Engineer: An arginine in a glycine-rich loop marks this site on basic phospholipase A2 BP-II from Protobothrops flavoviridis.

The target sequence is SLVQLWKMIFQETGKEAAKNYGLYGCNCGVGRRGKPKDATDSCCYVHKCCYKKVTGCNPKMDSYSYSWKNKAIVCGEKNPPCLKQVCECDKAVAICLRENLGTYNKKYTIYPKPFCKKADTC

The starting nanobody is EVQLLESGGGEVQPGGSLRLSCAASGFPISLYLMSWYRQAPGKQREWVSYIGLFDLTNYAESVKGRFTISRDNAKNTLYLQMSSLRAEDTAVYYCAKDDDDNDDYETEDDAYVWGQGTLVTVKP

Analyst: That is target Arg32, which meets the binder's acidic CDR3 loop, while CDR2 covers a hydrophobic patch. All structures and outcomes here are computed, so the verdicts reflect predicted interfaces and not measured affinities. Numbering runs sequentially along each chain, without an antibody scheme.

Engineer: What happens with binder phenylalanine 54 to glutamine and threonine 57 to leucine, both in CDR2?

Analyst: The mutant ranks worse than the start. Phe54 rests against target Trp6 and Ala18, whereas Thr57 only grazes target Leu23 and Ile110. The mutant cannot be placed reliably. Polar glutamine may suit that hydrophobic patch poorly, but the substitutions are not separated.

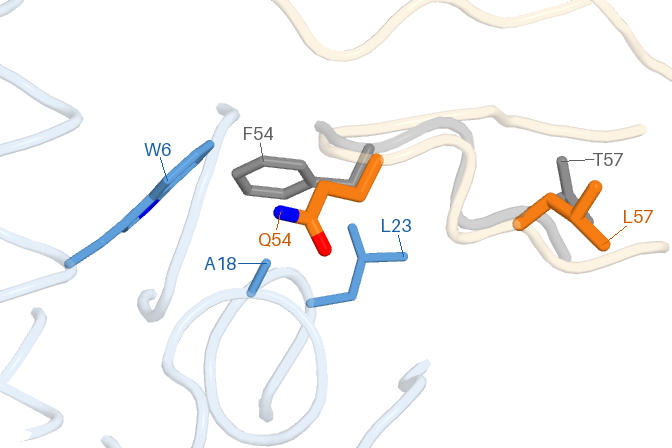
Phenylalanine 54 to glutamine and threonine 57 to leucine, with old side chains gray, new ones orange, and target Trp6, Ala18 and Leu23 blue. Only one of the repeated predictions is pictured each time, with dashes for its possible hydrogen bonds; the description keeps to bonds found in a majority of the models.

Engineer: And aspartate 100 to glutamate, in CDR3?

Analyst: It is predicted to be beneficial and becomes the current lead. Glu100 keeps the salt bridge to target Lys60, moves its hydrogen bond from the backbone of target Arg32 to that of Gly31, and packs against both. The extra methylene probably lets the acid reach the lysine while lying along the loop.

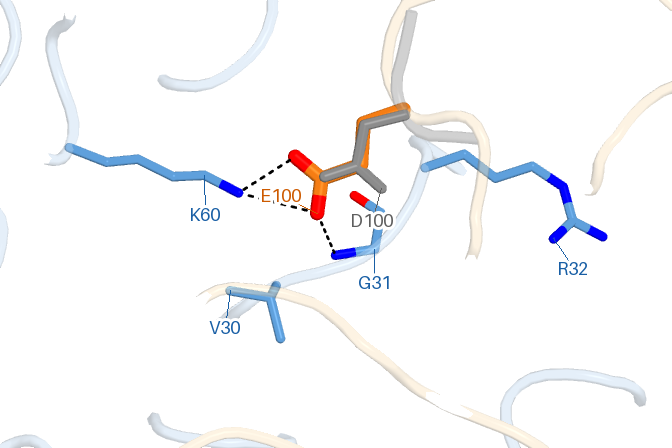
Aspartate 100 to glutamate, beside target Gly31, Arg32 and Lys60.

Engineer: What about tyrosine 32 to arginine in CDR1, with tyrosine 105 to threonine and tyrosine 112 to tryptophan in CDR3?

Analyst: That mutant ranks far worse than the current lead. Binder position 32 is peripheral either way. Thr105 keeps a backbone hydrogen bond to target Lys118 but loses the ring's packing against target Arg32 and Lys118. Trp112 gives up the tyrosine's hydrogen bond and packing with that arginine, and binder Glu108 loses its salt bridge there. Uncovering the arginine is a plausible cost.

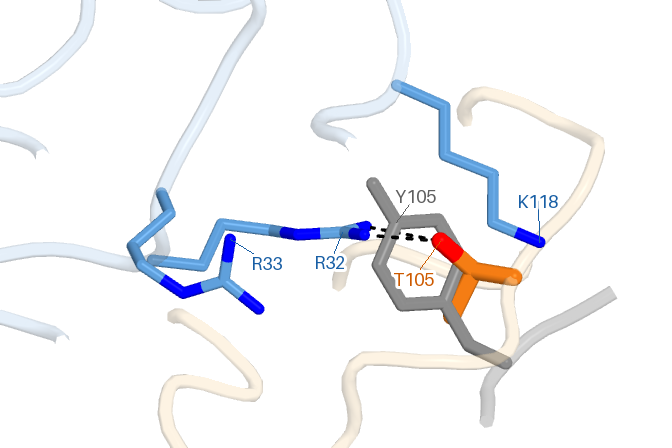
Tyrosine 105 to threonine, beside target Arg32, Arg33 and Lys118.

Engineer: How does aspartate 103 to glycine fare?

Analyst: It is predicted to be deleterious. In CDR3, Asp103 forms salt bridges with target Arg33 and Lys52, while glycine offers only a backbone hydrogen bond to Arg33. Lost charge pairing is the likely cause, perhaps with added loop flexibility.

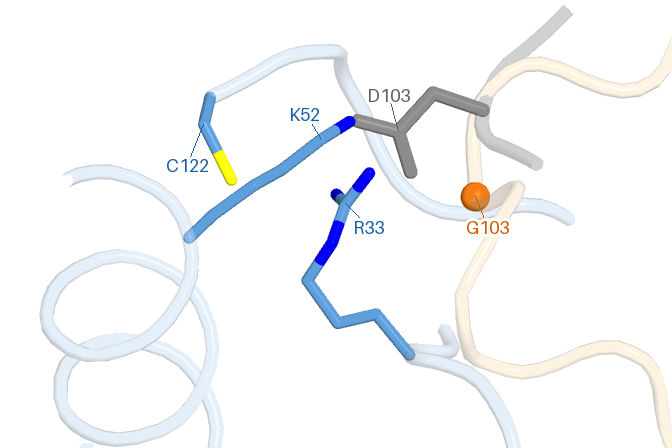
Aspartate 103 to glycine, near target Arg33 and Lys52.

Engineer: Phenylalanine 54 to valine, together with glutamate 100 to alanine?

Analyst: This mutant is predicted to bind more weakly. Val54 still reaches target Ala18 but no longer Trp6. Ala100 touches target Arg32 but lacks the Lys60 salt bridge and Gly31 hydrogen bond. Either shortened side chain could be responsible.

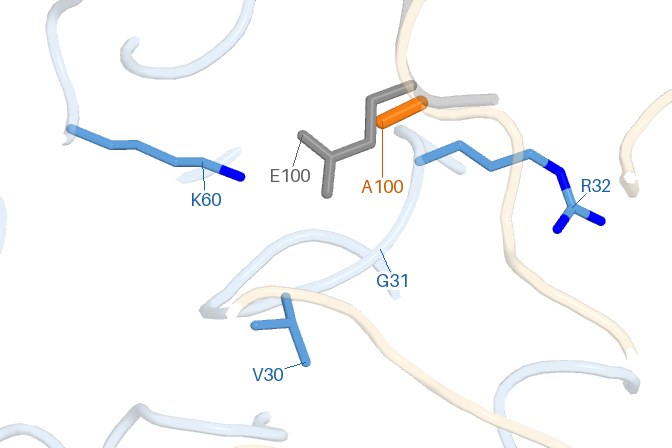
Glutamate 100 to alanine, with target Gly31, Arg32 and Lys60.

Engineer: What does aspartate 110 to glutamate do?

Analyst: It is predicted to be neutral, so the current lead keeps Asp110. Neither acid makes a lasting target contact from this CDR3 position, which may be why length matters little.

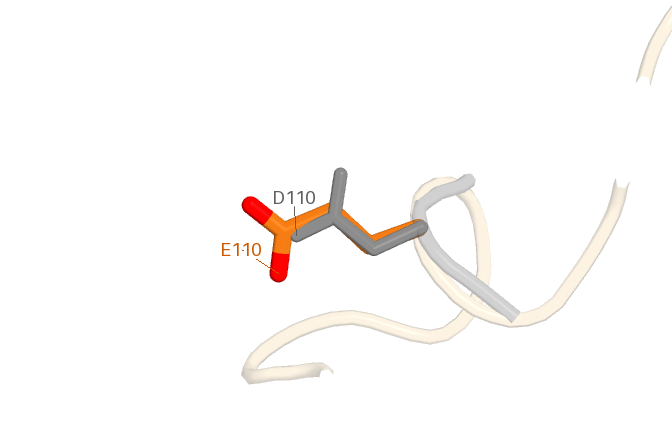
Aspartate 110 to glutamate, with no target residue close enough to draw.

Engineer: And leucine 31 to valine, tyrosine 50 to arginine and tyrosine 112 to asparagine, one in each CDR?

Analyst: Together they are predicted to be severely damaging, and no dependable binding arrangement emerges. In the current lead, Leu31 contacts target Lys60 and Met61, Tyr50 lies against target Leu23 and Pro112 through Pro114, and Tyr112 engages target Arg32. An arginine near target Lys113 might be repelled, but no substitution can be singled out.

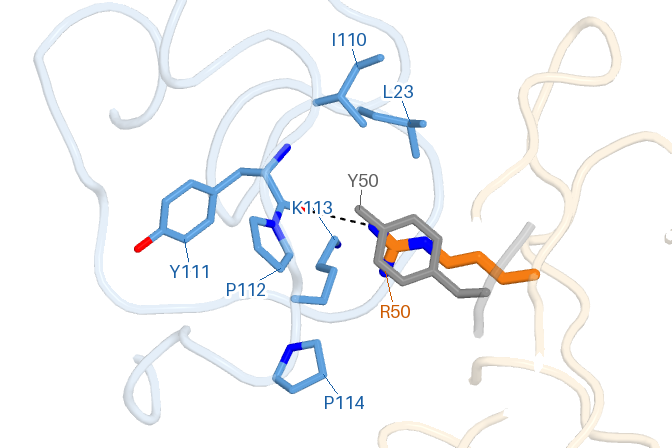
Tyrosine 50 to arginine, beside target Leu23 and Ile110 through Pro114.

Engineer: Within CDR2, what about leucine 56 to histidine and asparagine 58 to tyrosine?

Analyst: The pair ranks worse. His56 retains target Leu23 but loses Gly22, while Tyr58 trades target Ile110 for Pro112. Binder Tyr50 also leaves target Leu23. The loop may fit this nonpolar surface less snugly.

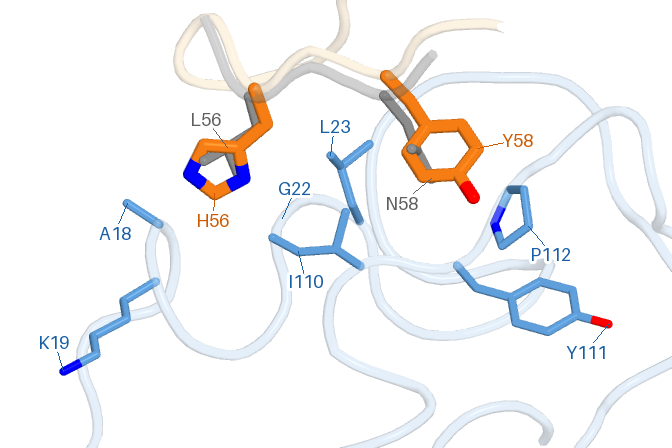
Leucine 56 to histidine and asparagine 58 to tyrosine, near target Gly22, Leu23, Ile110 and Pro112.

Engineer: Phenylalanine 54 to tyrosine, leucine 56 to tryptophan and tyrosine 105 to glutamate?

Analyst: The mutant is predicted to bind far more weakly, with a placement too uncertain to read. Larger rings could crowd the patch at target Trp6, Ala18 and Leu23. Glutamate matches the charges of target Arg32 and Lys118 but lacks the flat face that Tyr105 lays against them. Both explanations remain conjecture.

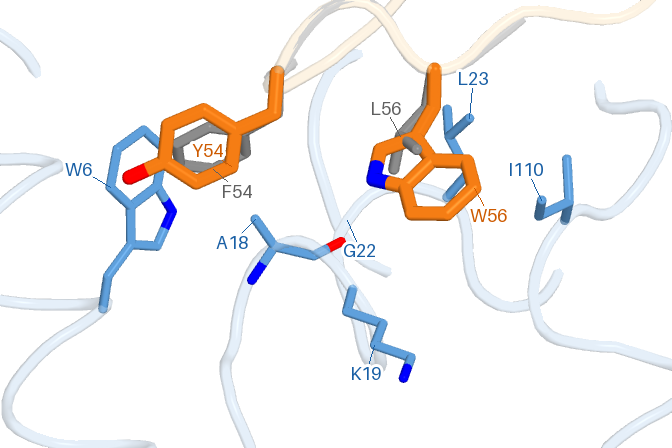
Leucine 56 to tryptophan and phenylalanine 54 to tyrosine, near target Trp6, Ala18, Gly22 and Leu23.

Engineer: How about aspartate 98 to isoleucine with glutamate 100 to aspartate?

Analyst: They are predicted to be strongly deleterious, leaving no trustworthy model of the complex. Asp98, in CDR3, holds target Arg32 by a salt bridge and a hydrogen bond to its backbone, and isoleucine's side chain can supply neither. Asp100 already ranks below glutamate but allows a defined complex in the starting design, so losing Asp98 probably adds to the harm.

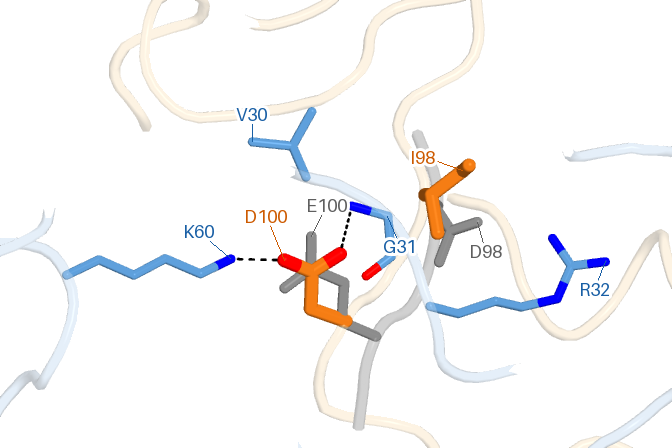
Aspartate 98 to isoleucine and glutamate 100 to aspartate, beside target Gly31, Arg32 and Lys60.

Engineer: Leucine 33 to isoleucine in CDR1, plus phenylalanine 54 to leucine and tyrosine 105 to tryptophan?

Analyst: This combination ranks worse. Ile33 keeps target Val30 and exchanges Gly31 for Leu23 and Lys113, and Trp105 adds target Lys117. However, Leu54 loses target Trp6, and binder Glu100 stops packing against target Arg32. The new contacts apparently fail to repay the losses.

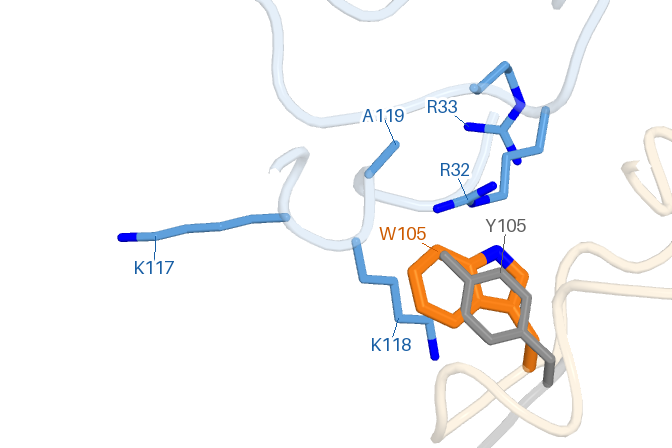
Tyrosine 105 to tryptophan, with target Arg32, Lys117 and Lys118.

Engineer: What follows from leucine 56 to methionine, aspartate 98 to glutamine and glutamate 100 to isoleucine?

Analyst: The mutant ranks far worse, and its contacts cannot be assigned with confidence. It removes the acids paired with target Arg32 and Lys60, a likely penalty on this basic surface. Any effect of Met56 at target Gly22 and Leu23 is unresolved.

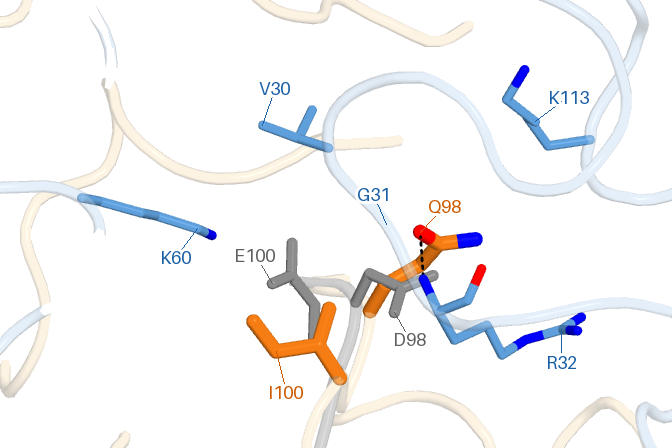
Aspartate 98 to glutamine and glutamate 100 to isoleucine, near target Gly31, Arg32 and Lys60.

Engineer: And glutamate 100 to aspartate with alanine 111 to arginine, both in CDR3?

Analyst: They are predicted to be damaging. Asp100 keeps the bridge to target Lys60 but loses the Gly31 hydrogen bond. Arg111 touches target Arg32 as alanine does and adds a backbone hydrogen bond, yet it brings like charges together, and binder Glu108 loses its bridge there. Repulsion may contribute, although the shorter acid alone could explain the result.

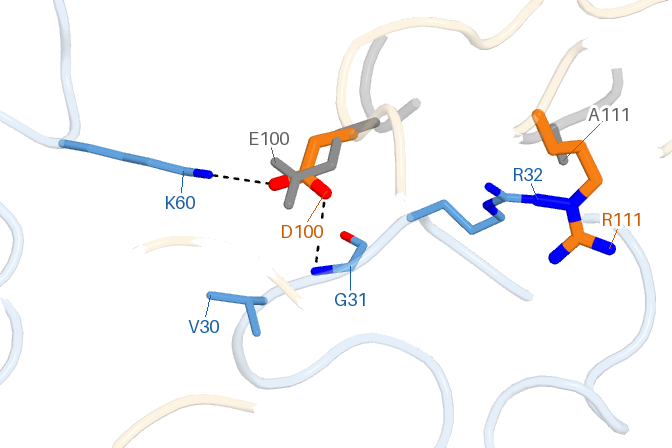
Glutamate 100 to aspartate and alanine 111 to arginine, beside target Gly31, Arg32 and Lys60.

Engineer: What about glutamate 100 to leucine alone?

Analyst: It is predicted to bind much more weakly, with no credible placement on the target. Leucine's side chain cannot pair with target Lys60 or hydrogen bond to Gly31. Since the alanine-containing mutant also lacks the charge and suffers less, branched hydrophobic bulk may be an additional burden here.

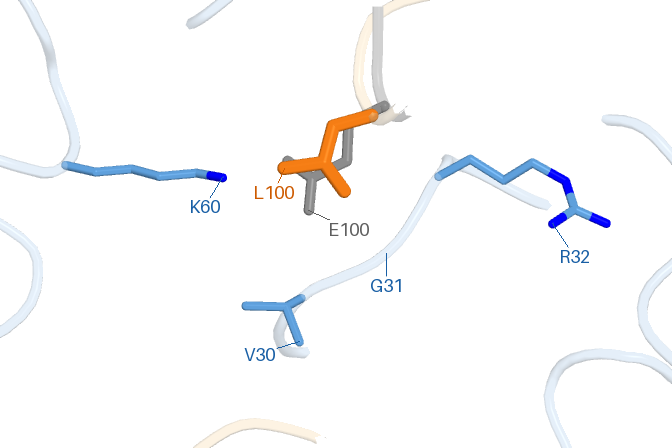
Glutamate 100 to leucine, with target Val30, Gly31, Arg32 and Lys60.

Engineer: Phenylalanine 54 to isoleucine with aspartate 103 to leucine?

Analyst: The pair is predicted to be deleterious. Ile54 keeps target Ala18 but swaps Trp6 for Lys19. Leu103 touches target Lys52 and makes a backbone hydrogen bond to Arg33, with the salt bridges gone. That echoes the glycine mutant, though either substitution could contribute.

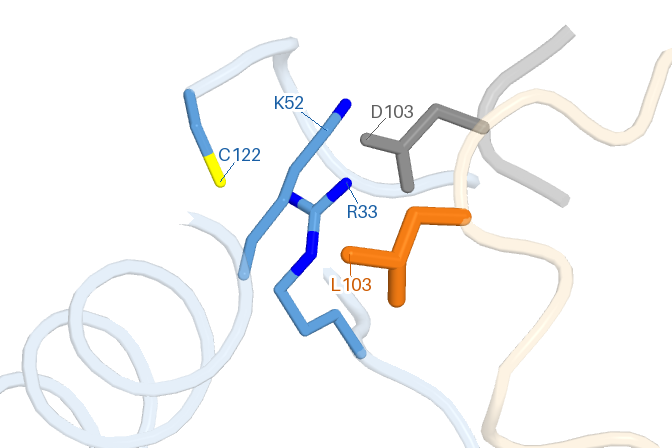
Aspartate 103 to leucine, near target Arg33 and Lys52.

Engineer: How do tyrosine 50 to methionine, glutamate 108 to tyrosine and alanine 111 to histidine fare?

Analyst: They are predicted to be advantageous, and all three enter the current lead. Met50 keeps only target Pro112 and Lys113 from the tyrosine's contacts, and His111 merely brushes target Arg32. In CDR3, Tyr108 replaces the salt bridge to that arginine with hydrogen bonds involving backbone atoms, and nestles against target Arg32, Lys113, Pro114 and Cys116. This broader packing may outweigh the losses, but its contribution is not isolated.

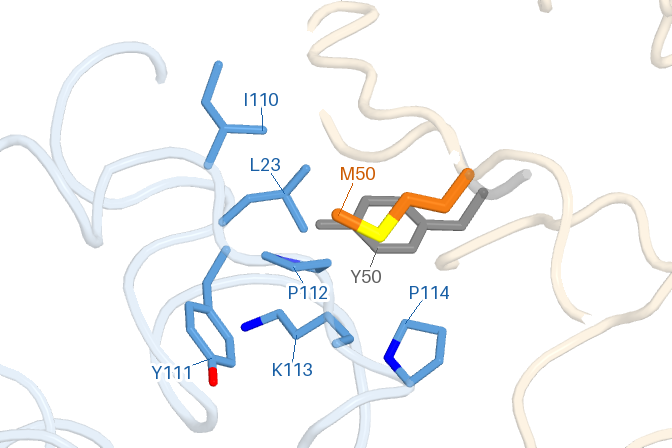
Tyrosine 50 to methionine, beside target Leu23 and Ile110 through Pro114.

Engineer: And threonine 57 to alanine with tyrosine 108 to methionine?

Analyst: The mutant is predicted to bind more tightly and becomes the current lead. Position 57 stays at the fringe, near target Ile110. Met108 keeps a backbone hydrogen bond to target Arg32 and packing with Arg32, Pro114 and Cys116, but loses Lys113 and the bond to the arginine's backbone. Binder Asp104 also loses a salt bridge to target Lys118. The contacts do not explain the gain.

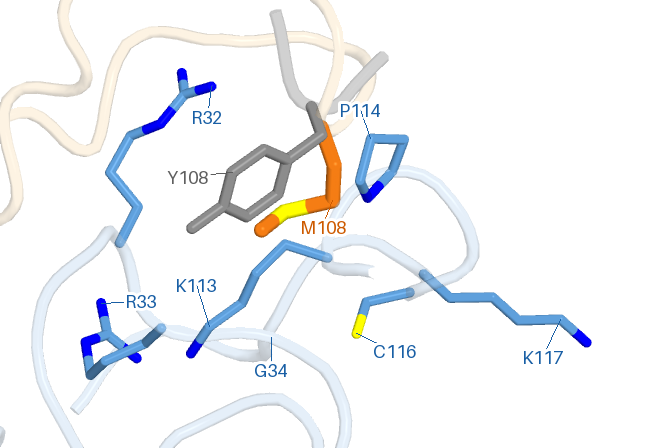
Tyrosine 108 to methionine, with target Arg32, Lys113, Pro114 and Cys116.

Engineer: Which design is best overall?

Analyst: The one carrying Met50, Ala57, Glu100, Met108 and His111. It ranks far better than the start, with moderate confidence in its predicted interface.

Its sequence is EVQLLESGGGEVQPGGSLRLSCAASGFPISLYLMSWYRQAPGKQREWVSMIGLFDLANYAESVKGRFTISRDNAKNTLYLQMSSLRAEDTAVYYCAKDDEDNDDYETMDDHYVWGQGTLVTVKP

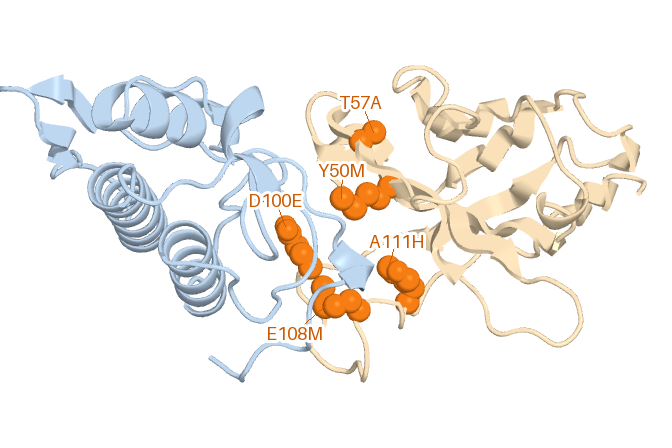
The whole final complex, with the target pale blue, the binder pale orange, and side chains that differ from the start as orange spheres.

Engineer: So what does this target want from a binder?

Analyst: The predictions favor CDR3 acids facing the target's basic residues: Asp98 at Arg32, Asp103 at Arg33 and Lys52, and the longer Glu100 at Lys60 and, in the best design, Lys48. They also favor packing around target Arg32, supplied by binder Tyr105 and an uncharged, sizeable residue such as methionine at 108.

In CDR2, they favor hydrophobic Phe54 against target Trp6 and Leu56 against target Gly22 and Leu23, with methionine acceptable at 50. These packing preferences come from combined substitutions, so they are less certain than those at 100 and 103. The predictions argue against removing the acids at 98, 100 and 103, putting hydrophobic bulk at 100, replacing the binder's aromatics at 54, 105 and 112, or adding arginine beside the target's positive charges.